Substitutions in a minibinder against an ADP ribosyltransferase domain-containing protein from Vibrionaceae

Target sequence: MSRLQPSSMQQQYSLSYESIDALNYYQQNGYQAIRRAILNGENTEEINPIIEHIDSAFEQGIKFTGETYRGESLIKAYSDGLIKVGDIVSPSTFLSTSVSARSTEGFYGGQRSMFELSNGEASIIMPDMRTDELEVLVNRNTFFEVTAIDANPEMGMNNVIYREIAASDIGNRPIKDMHTGENISALEACEF

Starting binder sequence: MKLIYYRNDDNDLVIIIQQTDGSLILLFIHPDGTATAEVYDSTKETADADRDYLAERYGLKRIN

Structure prediction before any mutation:
């Protein structure tokens, strides 16, 4: 049974049509183009307006707190020790997660990640949740403390647990890119 | 996967997500625009009964 009662979820949302369209674009095919625009500056004239509508959705959408899950390709920074328990990390792009660990199995490529989302301001329920991925979208530049790493480099398998942390609680700890382990704060200090 | 929609006495929209392996997720969408979830283990064989039991225990009234 995949057909849902669509008006019930939409009645709880105050999203504009532009924000809904931008989130649907992201969810269907557009996430790669959005990542390239954010990370590489590609086609930003075309893509930045879409990103702005997603940004508006984070202000207007239903905010989620609780545990979410993500299956993704192996992130070597966790298995080679570039990122350690206690480190502060942040995603550079929008981060797709799900309330259902089962729904993430098709995306598993060596890393299973769990996110303890607590702030309720940086994570929204995707408006078309009724049939598919049960997606919770985490905003870019959200901060997480790494609370557990269970890495098996010989088997190419990581299990990582993250806890959302407010910027005010980071103190003087450097912020590392969640996917590369590069120090964002140290790099910014050297270059800026 | 099945999605069943309910209301509780606090006017939450509560969605029970019944997955194909029978596991159940209760998604609570509160009137203030926040949401939380609770996960319950179940099996394919017992999930319908377990879902209805949880709905009764949480005082949920089906709306779909």

All structures and effects on binding described here were computed predictions, not measurements.

1. With L to F at position 3 and Y to I at position 5, predicted affinity roughly held. Both residues, on the binder's first strand, had only grazed the target. F3 rested against target L4, while I5 found no lasting partner. The starting design remained the reference.

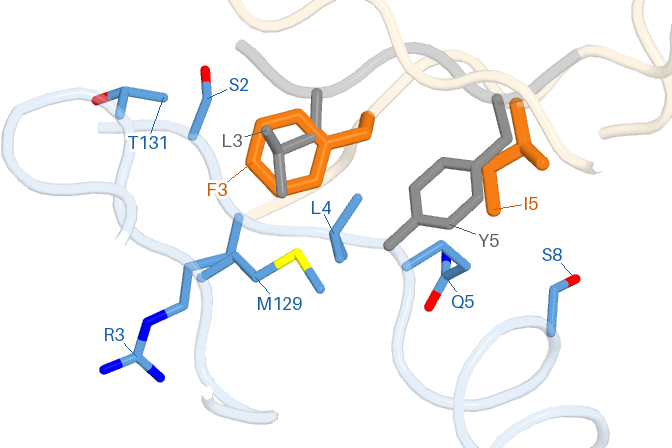
L to F at position 3 and Y to I at position 5 near target L4 and M129, with the old binder overlaid on the new pose, old side chains gray, new ones orange and target residues blue. In every panel, a dashed line is a polar contact in that particular model; some don't hold up in repeat predictions, and the text doesn't count them.

2. The bottom line on I to V at position 25 was essentially unchanged predicted binding. On the third strand, the shorter side chain kept target V99 but lost S100. The pose shifted, and new contacts, including binder V39 against target V99, may have offset the losses. The reference stayed.

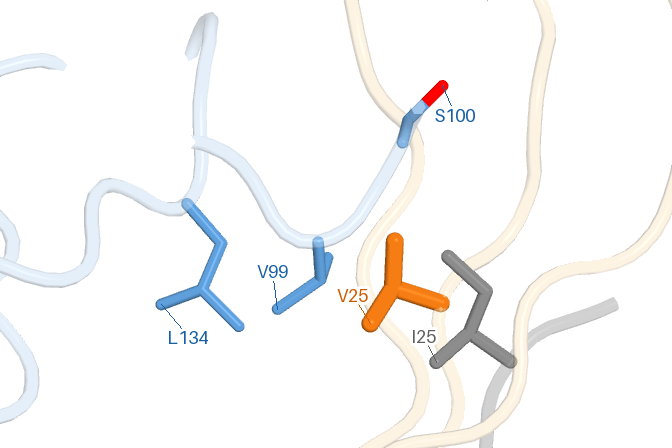
I to V at position 25, with target V99, S100 and L134.

3. The binder bearing D to F at position 21 was predicted to engage the target far more tightly than the reference. This loop residue traded a salt bridge with target R102 for packing against it, plausibly because an aromatic face suits arginine's flat, charged end. The pose shifted, and binder Q19 and T20 gained hydrogen bonds to target D132. This design became the reference.

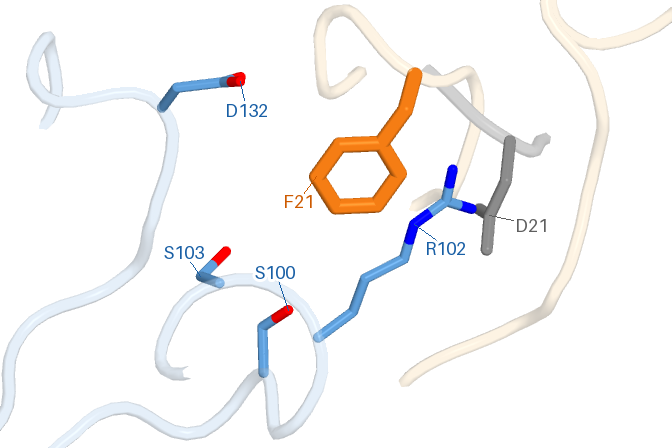
D to F at position 21, with target S100, R102 and D132.

4. For S to D at position 23 with L to V at position 27, predicted binding improved. On the third strand, S23 had scarcely reached target R102, whereas D23 formed a salt bridge with it, alongside the F21 ring. V27 kept target L134 but gave up I125 and M129. Neither substitution could be credited alone, and both were carried into the new reference.

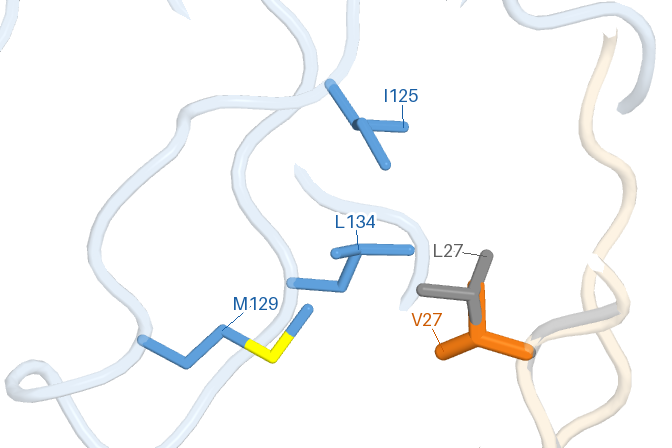
L to V at position 27, with target I125, M129 and L134.

5. After F to D at position 21 and N to Q at position 64, the modelled interface was plausibly less stable. D21 hardly touched target R102, which instead paired with binder D41. Position 64 made no steady contact in either form, so the missing ring was the likelier cause. The reference was retained.

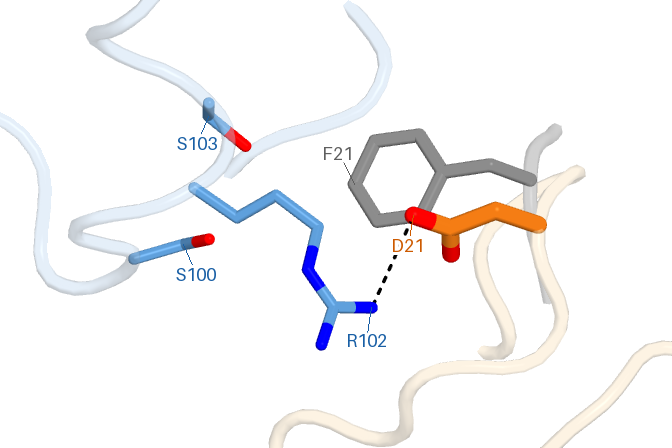
F to D at position 21, with target S100, R102 and S103.

6. With Y to F at position 5 and A to L at position 35, predicted affinity fell sharply. Y5 had rested on target P6, and A35, on the fourth strand, had formed backbone hydrogen bonds with target K63 and T65. No reliable pose emerged. Leucine may have crowded that strand pairing, but its effect was not isolated.

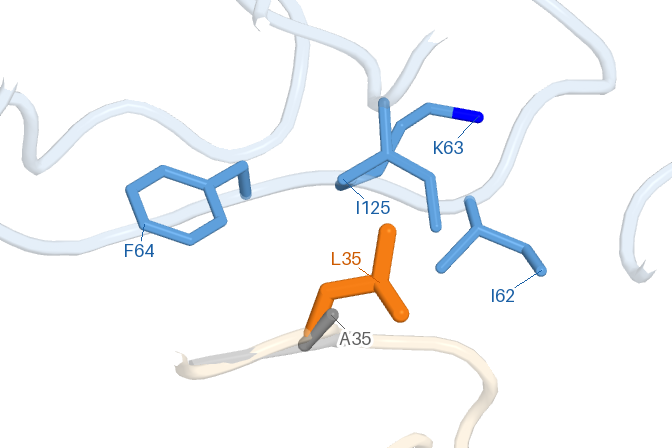
A to L at position 35, overlaid on the earlier pose, with target I62, K63, F64 and I125.

7. The verdict on F to L at position 21 with A to Y at position 35 was much poorer predicted binding. The pair removed the ring from target R102 and added bulk where the binder's backbone met target K63 and T65. The binder could not be placed with confidence, and either substitution might have been responsible.

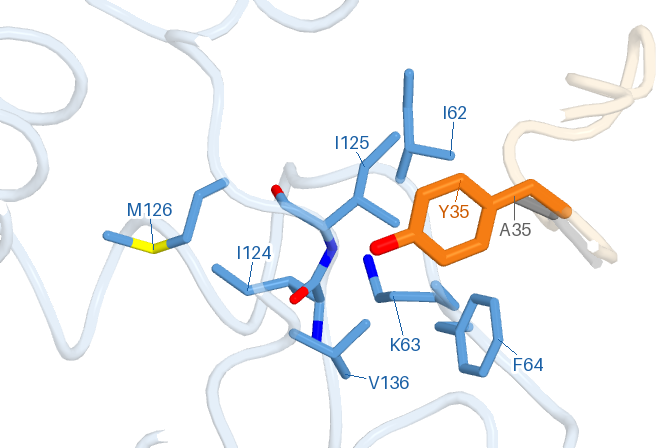
A to Y at position 35, overlaid on the earlier pose, with target K63, F64 and I125.

8. Carrying only A to Y at position 35, the binder was expected to hold the target far less tightly than the reference. In a different pose, Y35 touched a broad patch including target I62 and I125, but its backbone bonds to K63 and T65 were gone. The strand pairing apparently needed a small side chain, and extra contacts did not compensate.

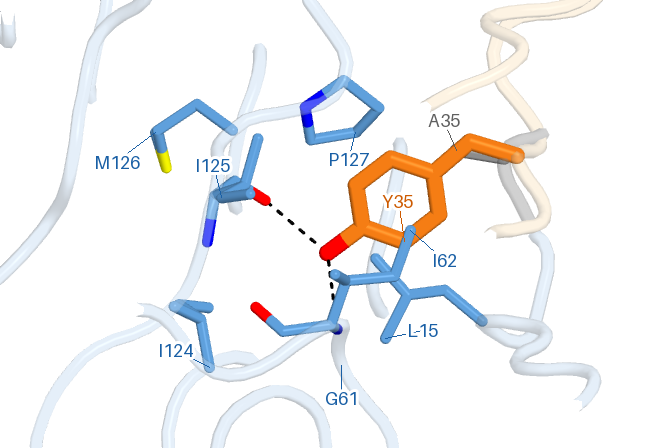
A to Y at position 35, with the old binder overlaid on the new pose, near target L15, I62 and I125.

9. Next came F to I at position 21 with I to V at position 29, and predicted binding deteriorated. I21 still lay against target R102, though without an aromatic face. On the third strand, V29 kept target I62 but no longer reached M9. Either loss could have mattered, and neither substitution was kept.

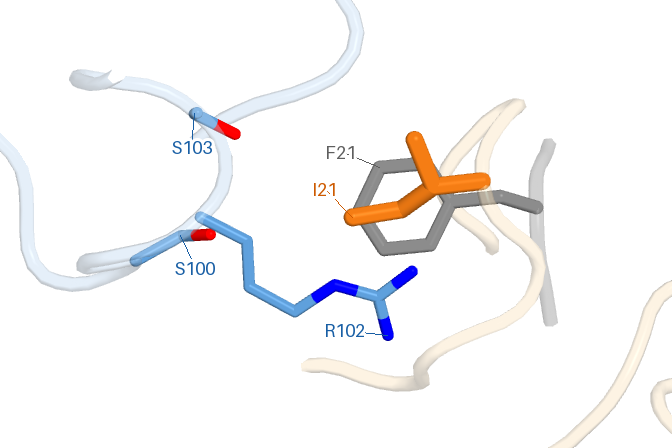
F to I at position 21, with target S100, R102 and S103.

10. After F to D at position 21 alone, the computed interface was plausibly much less stable. D21 packed against target R102 and formed a salt bridge with it, yet binder Q19 lost its bond to the backbone of target D132. Echoing design 3, this suggested that the ring supported the surrounding contacts better than a charge did.

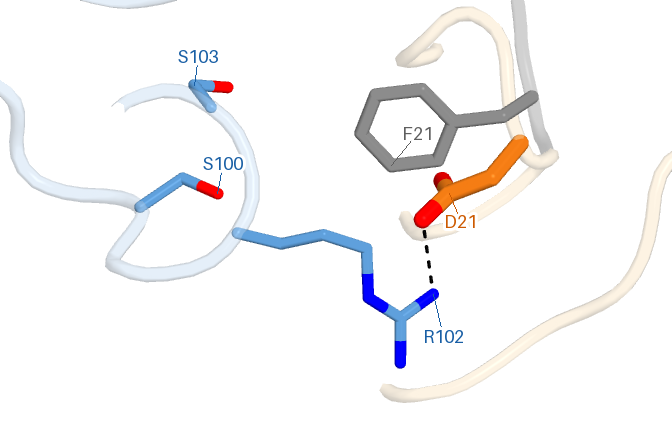
F to D at position 21, beside target R102 and its neighbours S100 and S103.

11. As a result of F to W at position 21 and I to P at position 25, predicted affinity dropped steeply. W21 still met target R102 and P25 still met V99, but contact with E133 vanished, as did binder Q19's bonds to target S103 and D132. Proline lacks a backbone NH and may have distorted the strand, although the larger ring could also have contributed.

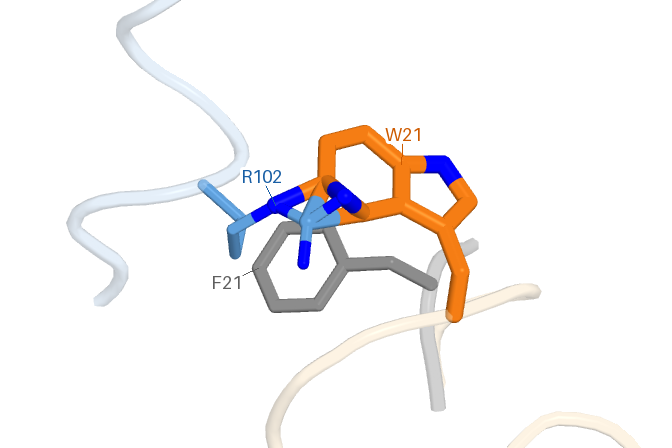
F to W at position 21, with the old binder overlaid on the new pose, beside target R102.

12. The outcome of Q to E at position 19 was far weaker predicted binding. From the second strand, Q19 had hydrogen-bonded to target S103 and the backbone of D132, whereas E19 merely brushed them. Glutamate cannot donate a hydrogen bond as the amide can, and its charge was probably unwelcome near target D132 and E133.

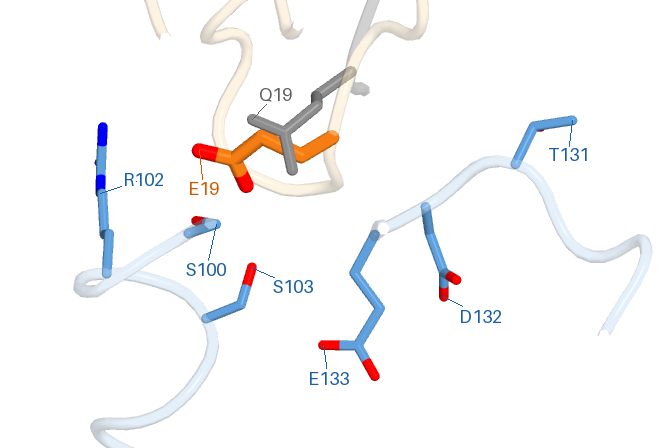
Q to E at position 19, with target S103, D132 and E133.

13. The binder with I to Q at position 29 and A to V at position 37 was predicted to bind far less tightly than the reference. I29 had packed against target M9 and I62, and A37, on the fourth strand, against F64 and V99. No dependable pose was found. Polarity at the first site or crowding at the second could have explained it.

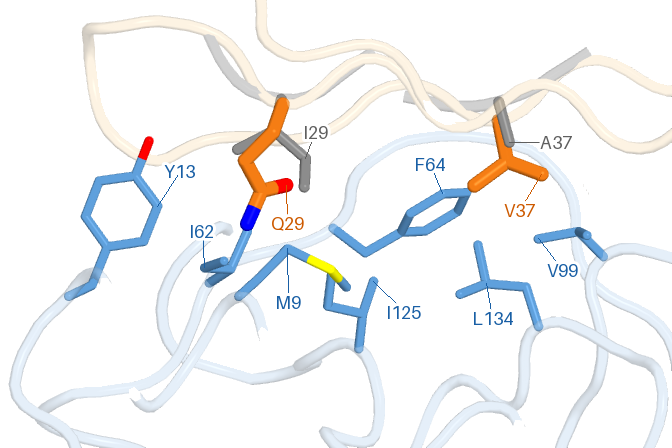
A to V at position 37 and I to Q at position 29, overlaid on the earlier pose, with target M9, I62, F64 and V99.

14. For Y to V at position 5 with V to M at position 27, predicted binding worsened greatly. V5 lost the tyrosine's contact with target P6, while M27 added I125 and M129 to L134, much as leucine had done. The contacts did not readily explain so large a decline.

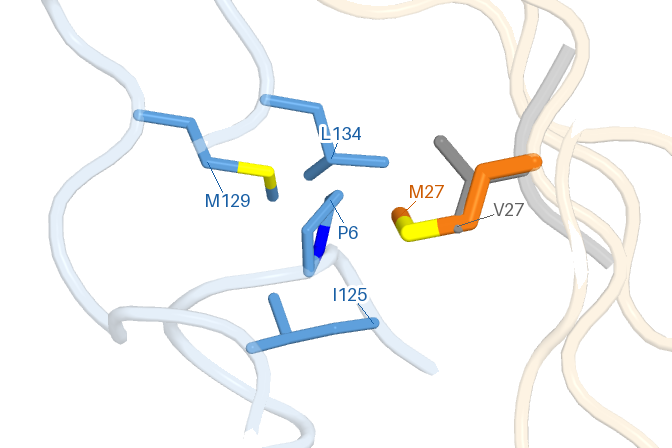
V to M at position 27, with target I125, M129 and L134.

15. Following L to M at position 13 and I to Y at position 29, the modelled interface was plausibly far less stable. Position 13, on the second strand, lost its faint touch on target M9 and Q12. Y29 kept target I62 but exchanged M9 for I125, and binder Q19 switched from target S103 to S100. The ring may have displaced the binder, but it was not tested alone.

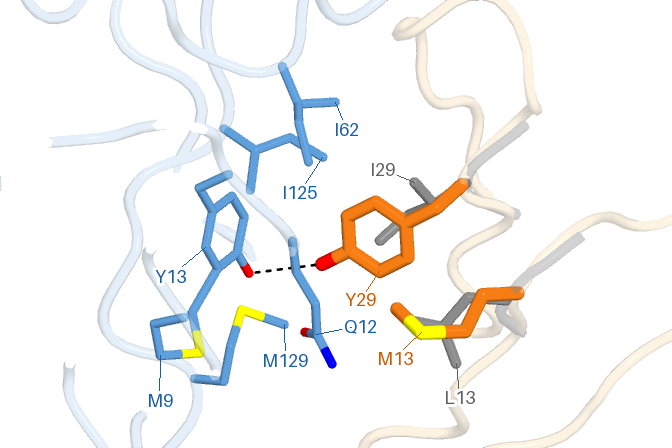
I to Y at position 29 and L to M at position 13, with target M9, Q12, I62 and I125.

16. With G to K at position 33, predicted affinity stayed about level. This fourth-strand residue kept its backbone bond to target K63 and added hydrogen bonds to S14 and the backbone of Q60. Such bonds, probably exposed to water, may have contributed little. The reference was unchanged.

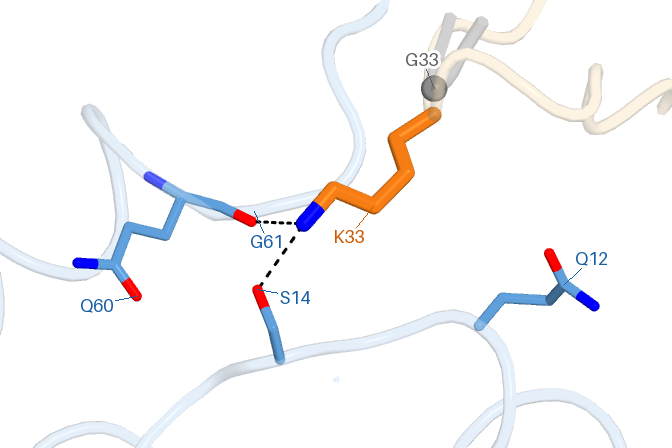
G to K at position 33, with target S14, Q60 and G61.

17. The net result of Q to K at position 18 and F to Y at position 21 was poorer predicted binding. K18, like the glutamine, only skimmed target D132. Y21 stayed on target R102 and gained a hydrogen bond to S100, but binder T20 lost its backbone bond to target D132. The hydroxyl may have nudged the loop, though the lysine's role remained open.

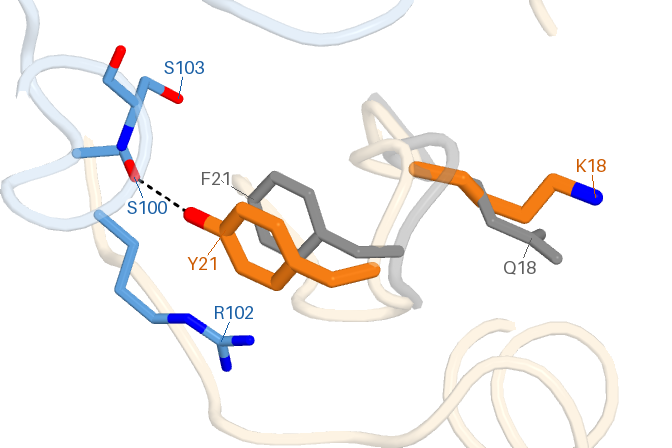
F to Y at position 21 and Q to K at position 18, with target S100, R102 and S103.

The best design overall was design 4, which carried D to F at position 21, S to D at position 23 and L to V at position 27. It had a confidently modelled interface and was predicted to bind far better than the starting design.

Final binder sequence: MKLIYYRNDDNDLVIIIQQTFGDLILVFIHPDGTATAEVYDSTKETADADRDYLAERYGLKRIN

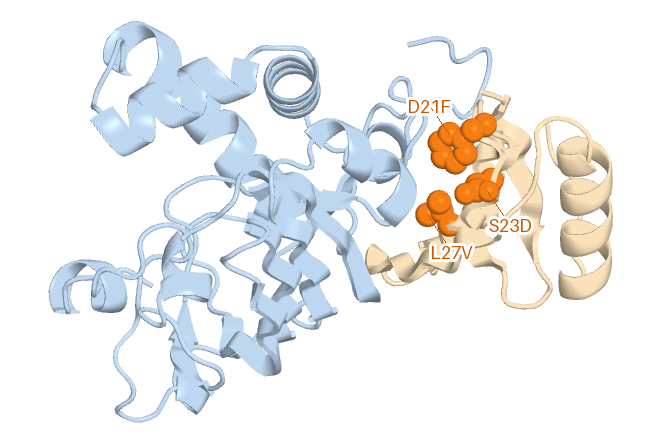
The final complex, with the target pale blue, the binder pale orange and the side chains that differ from the start as orange spheres.

For this target, the predictions favored meeting R102 with phenylalanine at binder position 21, accompanied in the best design by aspartate at 23. They favored a neutral amide at 19 for target S103 and D132, with binder T20 also bonding to D132. Across the sheet, the preferred design placed aliphatic side chains at 25, 27 and 29 against target V99, L134, M9 and I62, and alanine at 37 against F64 and V99. Position 35 appeared to need a small residue so that its backbone could pair with target K63 and T65, whereas 33 tolerated lysine.

The clearest things to avoid were an acid at 19 or 21 and bulk at 35. Proline at 25, glutamine or tyrosine at 29, methionine at 27 and valine at 37 were also suspect, though each was seen only alongside another substitution. Additional contacts alone did not reliably improve predicted binding.